The site on the DUF3139 domain-containing protein from Exiguobacterium poses a mixed chemical problem. A binder has to satisfy the backbone of an exposed strand, cover hydrophobic side chains on either side of it, and accommodate both acidic and basic residues nearby. The structures here are all models, and each effect on binding is a computational judgment of the modelled interface, with nothing measured.

Target sequence: MKRRVWLTTGLLLLIGAYTLFHIDEAHKRQFLQNYLQEHHALSDSSYSSHASITQFGTMFHVTFNDEPDVMYDFFVKRRDGVMHVVYSFNLEQGHGLRDREFETVNYAILDTLFK

Starting binder: MIEVEMTIEEFERYLLEDAGDPPELVEVVIRKARNIDPDEAFMARLKDGTILAVIPDPENNRAKVYIAPQ

Predicted starting complex, target first:
């Protein structure tokens, strides 16, 4: 009886952690989608993306349908309750048509993101 | 994560010689670092997956670089 309770509790904690992680990624993806739409007029149907976890937070690797050979990297991180999108120049597959459009960020924000 | 201050020339050498990134893309990064507006910084992902956050100080020919190996 107590062994079944411990195993069930452990499973529920794992399910909860998995769910919270994916909810967080989904919120960051939605924020990035809104950012691209509002600031650059890019609809979510014009690109595909996948996420990776970095020491700087969640990075989204974006490939636009009209630039299939170029990968654009966007770092998305919540700091002090505020969500930030930071473009990261990709030295492997970057330097596409949109590089200048996505340029730099305020360095005070970037400096605080690294604690 | 590693925090390093270096000259722009040392940063260029790091990208070319230590990281081995393509020279044409390194030139783009170095131009960004030299011509950045006073309140700005940028991030870059190297060929090997290393992520940099670069805070240039072009007036003093230096940069603070945060290095996060993958």
């Amino acid at each position: 009886m107590k062994r079944r309770v411990w195993l069930t509790t452990g499973l529920l904690l794992l399910i909860g952690a998995y769910t919270l992680f994916h909810i967080d990624e989904a919120h960051k993806r939605q924020f990035l989608q809104n950012y691209l739409q509002e600031h650059h007029a890019l609809s979510d149907s014009s690109y595909s993306s996948h996420a990776s976890i970095t020491q700087f937070g969640t990075m989204f690797h974006v490939t636009f349908n009209d630039e299939p050979d170029v990968m654009y990297d966007f770092f998305v991180k919540r700091r002090d309750g505020v969500m930030h999108v930071v473009y990261s120049f990709n030295l492997e597959q970057g330097h596409g048509l949109r590089d200048r459009e996505f340029e730099t960020v305020n360095y005070a924000i970037l400096d605080t993101l690294f604690k | 994560m590693i925090e390093v201050e270096m000259t722009i020339e040392e940063f260029e050498r790091y990208l070319l010689e230590d990281a081995g990134d393509p020279p044409e893309l390194v030139e783009v990064v170095i131009r960004k670092a030299r011509n950045i507006d006073p309140d700005e910084a940028f991030m870059a992902r190297l060929k090997d997956g290393t992520i940099l956050a670069v805070i240039p100080d072009p007036e003093n020919n230096r940069a603070k670089v945060y290095i996060a190996p993958q």

In the starting model, the binder's second strand pairs with the target backbone at Phe89 and Leu91, and its second helix covers those two side chains. Binder Met43 reaches into a pocket lined by target Phe56, Phe75, Val86, Ser88 and Leu110. All mutations are in the binder, and each mutant is compared with the reference, meaning the best design so far.

Leu25 to Gln with Arg45 to Trp is predicted to disfavor binding. Helical Leu25 normally rests on target Phe89, Leu91 and His95, while Arg45, on the pairing strand, forms a salt bridge with target Asp73. The mutant yields no reliable complex, so either the polar amide or the bulky, uncharged indole could be responsible.

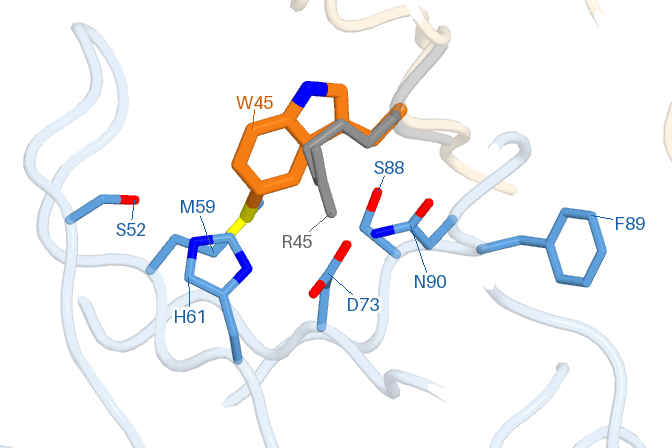
Arg45 to Trp near target Met59, His61 and Asp73, with the old side chain gray, the new one orange and target residues blue. In every panel, a dashed line is a polar contact in that particular model; the text counts only contacts that most of the models share.

In the computation, Leu25 to Val, Val28 to Phe, Ala44 to Met and Ala68 to Gln together weaken binding. The first three positions face target Phe89, and Ala68 lies against target Phe56. Redistributing bulk around Phe89 might spoil the fit of the helix, but the new side chains cannot be placed with confidence.

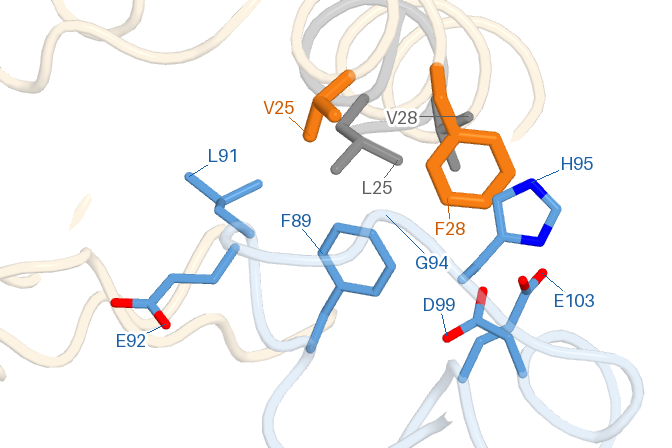
Leu25 to Val and Val28 to Phe near target Phe89, Leu91 and His95.

Combining Lys32 to Tyr, Asp39 to Asn, Arg45 to Phe and Ala68 to Asn probably makes little difference to binding. The salt bridges to target Asp99 and Asp73 disappear, as does the backbone hydrogen bond from position 39 to target Tyr107. In exchange, Tyr32 lies against target Phe89 and Glu103, Phe45 against Met59, His61 and Asn90, and Asn68 against Gln55 and Phe56. The strand pairing survives, and new packing may offset the lost polar contacts.

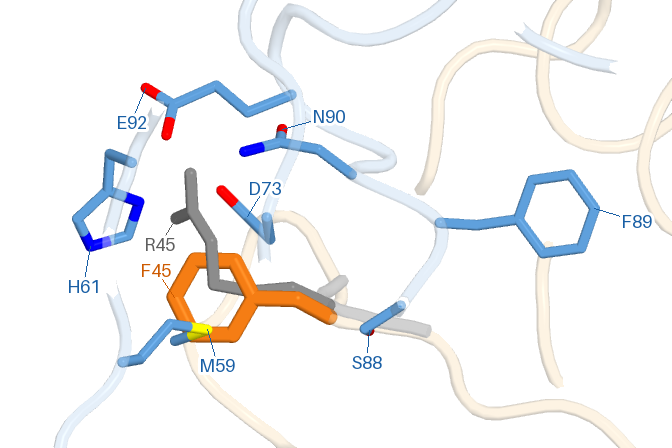
Arg45 to Phe among target Met59, His61, Asp73 and Asn90.

With Arg45 to Ile and Pro69 to Glu, predicted binding goes down. Isoleucine cannot bridge to target Asp73 and is too short to imitate a phenyl ring, while replacing Pro69 frees the backbone near target Gln55. No dependable model emerges to distinguish these explanations.

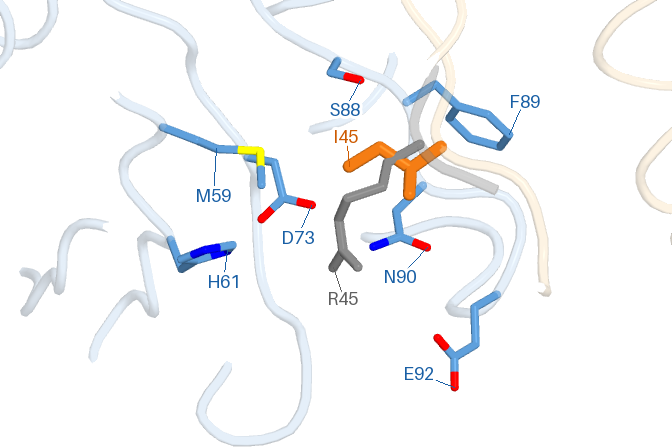
Arg45 to Ile near target Met59, Asp73 and Ser88.

Glu40 to Gln with Met43 to Arg is expected to work against binding. Glu40, in a loop, hydrogen bonds to target Thr104, which glutamine could in principle also do. Burying a charge in the largely hydrophobic Met43 pocket is the likelier problem, though the mutant has no trustworthy docked structure to show it.

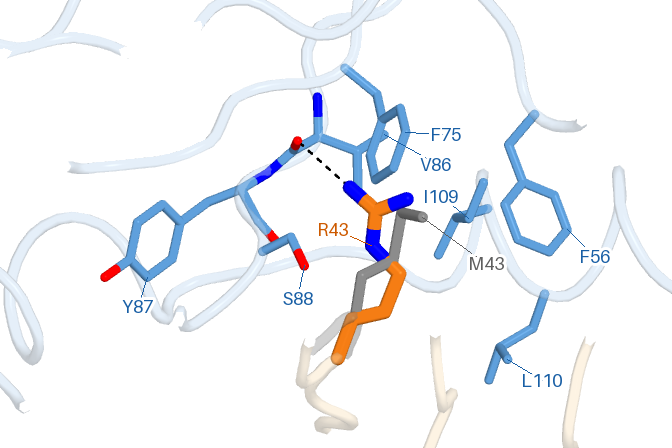
Met43 to Arg among target Phe56, Phe75, Val86 and Leu110.

Glu40 to Arg with Arg45 to Lys leaves computed binding about where it was. Arg40 hydrogen bonds to target Thr104 and extends along Val105 and Asn106. Lys45 gives up the bridge to target Asp73 and leans on Met59, keeping the backbone bonds to Phe89 and Leu91. That salt bridge again looks dispensable when other contacts are available.

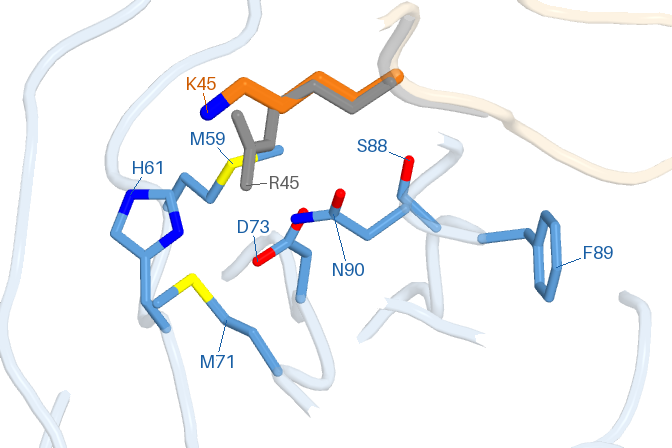
Arg45 to Lys near target Met59, His61 and Asp73.

Phe42 to Ser with Leu46 to Val probably impairs binding severely. Phe42 only grazes target Thr104 and Leu110, and Leu46 touches target Leu91, so direct contacts hardly explain a loss this large. Both sit on the pairing strand, and shrinking them may undermine the binder's own packing. The modelled complex is too uncertain to check.

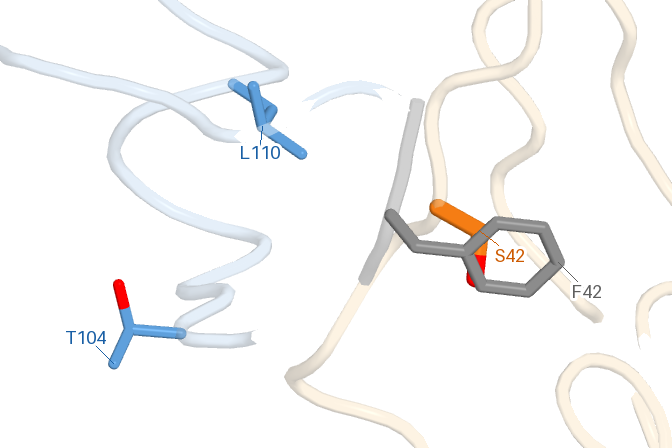
Phe42 to Ser near target Thr104 and Leu110.

For Met43 to Arg with Ile55 to Val, the predicted direction is steeply downward. Valine shortens a strand residue that contacts target Tyr107 and Asp111, and again no convincing complex forms. Arg43 has now fared poorly with two different partners, which suggests that the pocket rejects charge.

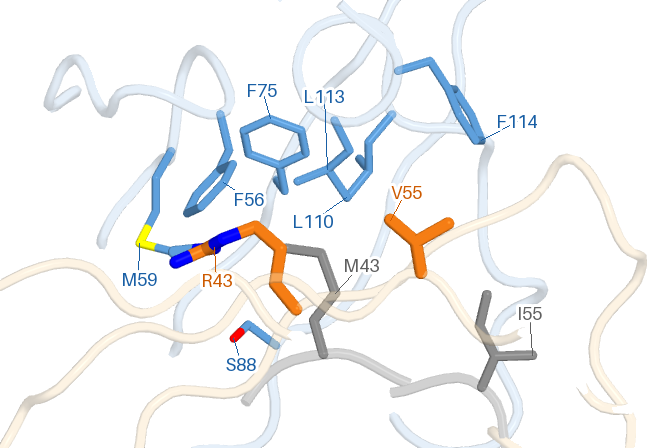
Met43 to Arg and Ile55 to Val near target Phe56, Phe75, Leu110 and Phe114.

Asp21 to Leu with Lys32 to Tyr has a roughly neutral predicted influence. Leu21 meets target Leu91 just as the aspartate does. Tyr32 trades the bridge to target Asp99 for packing and a hydrogen bond at Glu103, whose backbone it reaches. Binder Leu25, Val28 and Val29 lose contact with target Phe89 while Phe42 gains it, so the ring's cover seems to be rearranged without net benefit.

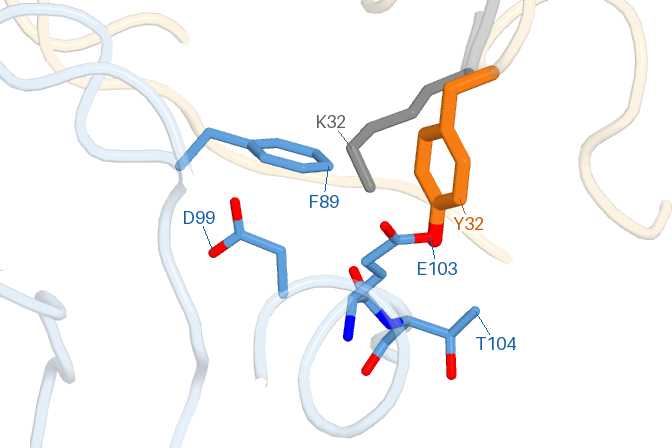
Lys32 to Tyr near target Phe89, Asp99 and Glu103.

In the models, Val28 to Glu, Asp37 to Pro, Glu40 to Arg and Ala68 to Tyr together strengthen binding greatly. Glu28 still lies on target Phe89, adds His95, and forms a salt bridge with Arg100, despite the nearby acid Asp99. On the last strand, Tyr68 spans target Gln55 and Phe56, where alanine reaches only Phe56. Pro37 has no lasting target contact, though it may stiffen its loop, and Arg40 merely brushes target Thr104. Glu28 and Tyr68 offer the most visible explanations, but neither is isolated. All four mutations carry into the new reference.

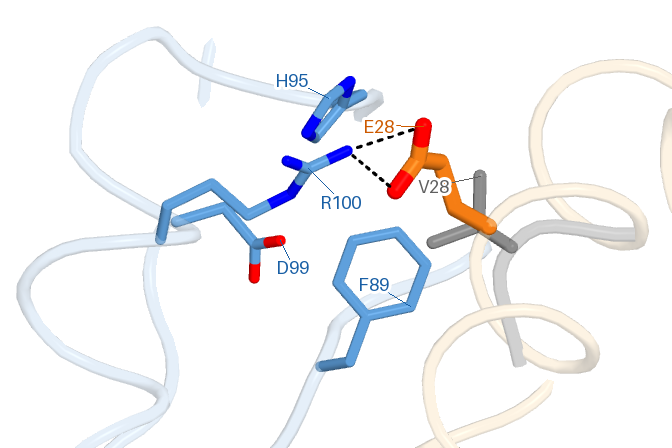
Val28 to Glu near target Phe89, His95, Asp99 and Arg100.

Glu28 to Val, Arg45 to Leu, Ile51 to Val and Tyr68 to Phe probably cost a great deal of binding. Val28 keeps the packing but loses the bridge to target Arg100, and neighboring binder Arg31 loses its bridge to target Glu103. Leu45 exchanges salt bridges with target Asp73 and Glu92 for contact with Met59 and Asn90. Val51 and Phe68 both still touch target Phe56, but Phe68 leaves Gln55. Removing so many polar interactions at once plausibly outweighs the hydrophobic contact that remains.

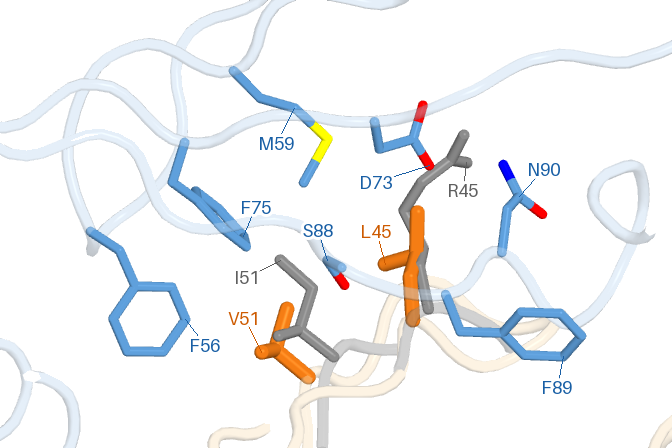
Arg45 to Leu and Ile51 to Val near target Phe56, Met59, Asp73 and Phe75.

With Met43 to Tyr and Ala53 to Ser, predicted binding holds about level. Tyr43 keeps target Val86, Ser88 and the backbone bond to Phe89, and swaps Phe56 for Leu110 and Phe114. Ser53 makes no persistent contact, and the alanine makes very little. The pocket appears able to take an aromatic ring in this setting, but the reference keeps methionine.

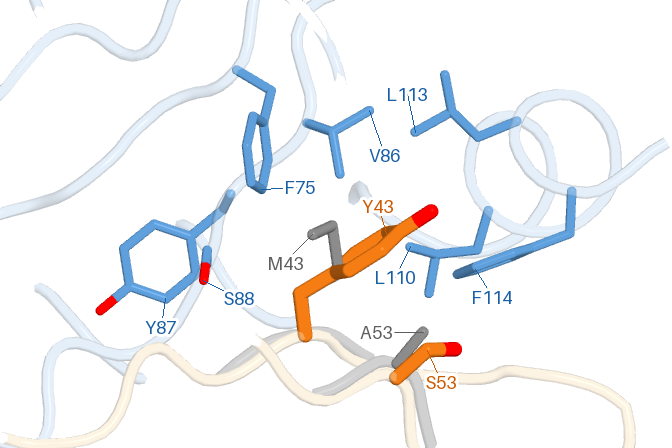
Met43 to Tyr and Ala53 to Ser near target Val86, Leu110 and Phe114.

Leu46 to Lys with Gln70 to His is predicted to favor binding. Lys46 still lies against target Leu91, presumably through its hydrocarbon stem, and terminal His70 skims target Gln55 as the glutamine does. Binder Leu25 and Lys47 now touch target Glu92, although Arg45 loses its bridge there, and Ala53 meets target Phe114. Extra positive charge near Glu92 might help, but Lys46 forms no salt bridge and the contacts give no clear cause. Both mutations enter the reference.

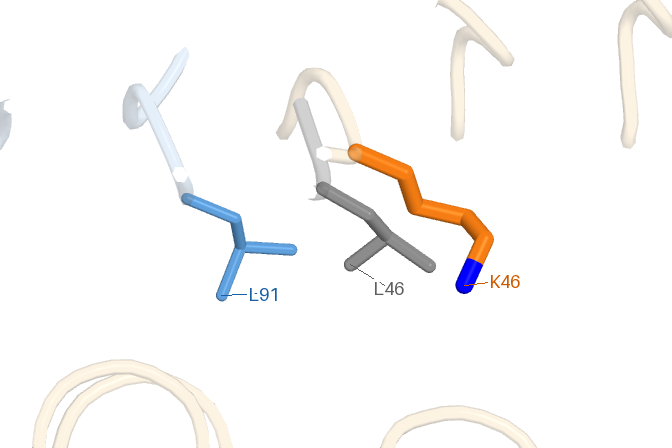
Leu46 to Lys beside target Leu91.

Pro22 to Asn, Ile51 to Leu, Tyr68 to Ala and His70 to Gln weaken binding in the computation. In the current reference, Tyr68 packs against target Gln55 and Phe56 and hydrogen bonds to Gln55 and the backbone of Phe114. Alanine retains only the Phe56 contact. Leu51 abandons target Gln55, Phe56 and Phe75 for Thr54, while positions 22 and 70 stay peripheral. Poorer coverage around target Phe56 is the likely cause, with the share of each mutation unresolved.

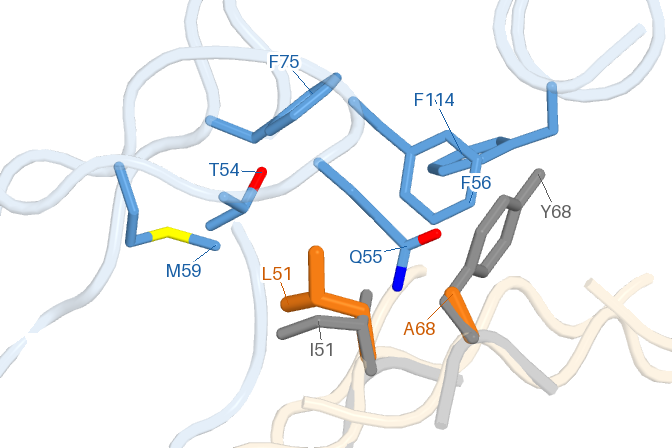
Ile51 to Leu and Tyr68 to Ala near target Thr54, Gln55, Phe56 and Phe114.

Leu15 to Lys, Asp21 to Tyr, Arg31 to Lys and Ala41 to Pro probably damage binding badly. Ala41 touches target Leu110 just before the pairing strand, where proline would remove a backbone NH and restrict the chain. Lys15 could disturb the first helix, Tyr21 adds bulk by target Leu91, and Lys31 shortens the residue bridging to target Glu103. Without a credible complex, all four remain suspects.

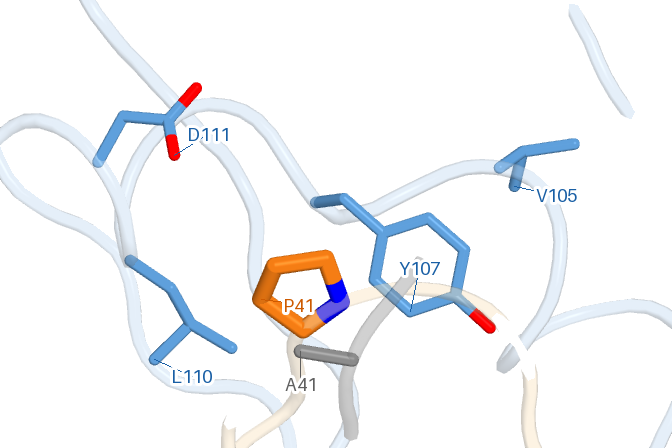
Ala41 to Pro near target Val105, Tyr107 and Leu110.

For Met43 to Tyr with Lys46 to Leu, the computed trend is downward. Tyr43 stays in the pocket and hydrogen bonds to target Lys77 and the backbone of Leu113, but loses Leu110 and Phe114. Leu46 hardly reaches target Leu91, and binder Ala44 loses its backbone bond to target Ser88. Since Tyr43 is tolerated in the earlier pairing with Ser53, undoing Lys46 may be what matters, although the backgrounds differ.

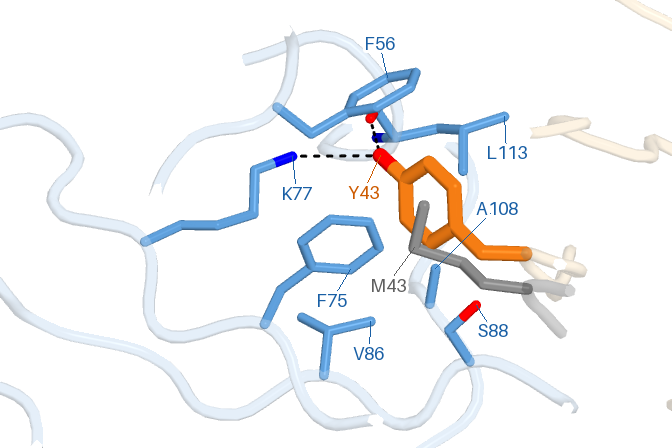
Met43 to Tyr near target Phe56, Phe75, Lys77 and Leu113.

The best design overall carries Val28 to Glu, Asp37 to Pro, Glu40 to Arg, Leu46 to Lys, Ala68 to Tyr and Gln70 to His. Its interface is modelled with confidence, and it is predicted to bind far better than the start.

Final binder: MIEVEMTIEEFERYLLEDAGDPPELVEEVIRKARNIPPDRAFMARKKDGTILAVIPDPENNRAKVYIYPH

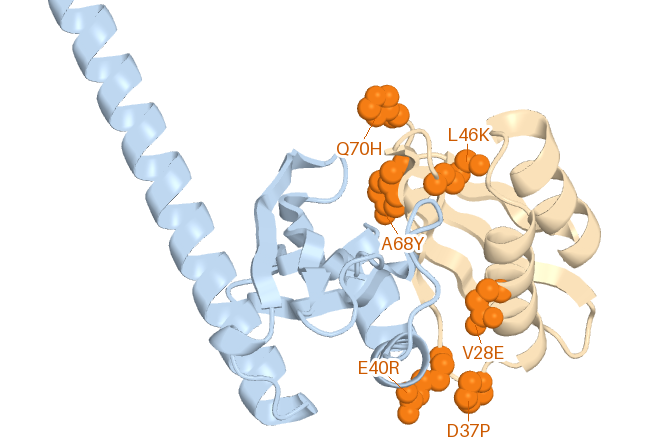
The final complex, with the target pale blue, the binder pale orange and side chains that differ from the start as orange spheres.

For this target, the predictions favor a binder strand, residues 43 to 45, paired with the target backbone at Phe89 and Leu91, with an uncharged, hydrophobic side chain such as Met43 filling the adjacent pocket. Binder Leu25 and Val29 cover target Phe89 and Leu91, while Ile51 and Tyr68 cover target Gln55 and Phe56, the tyrosine adding a hydrogen bond. At the rim, the favored design matches charges, with binder Glu28 facing target Arg100, Arg31 and Lys32 facing target Glu103 and Asp99, and Arg45 facing target Asp73. It also keeps lysine at 46. Position 45 tolerates Lys or Phe in the combinations tried, whereas Trp, Ile and Leu appear only in mutants predicted to be weaker.

The models argue most consistently against arginine at 43. With less certainty, because the mutations come in groups, they also discourage shrinking Leu25, Phe42 or Tyr68, placing proline at 41, and replacing several rim charges with hydrophobic residues at once.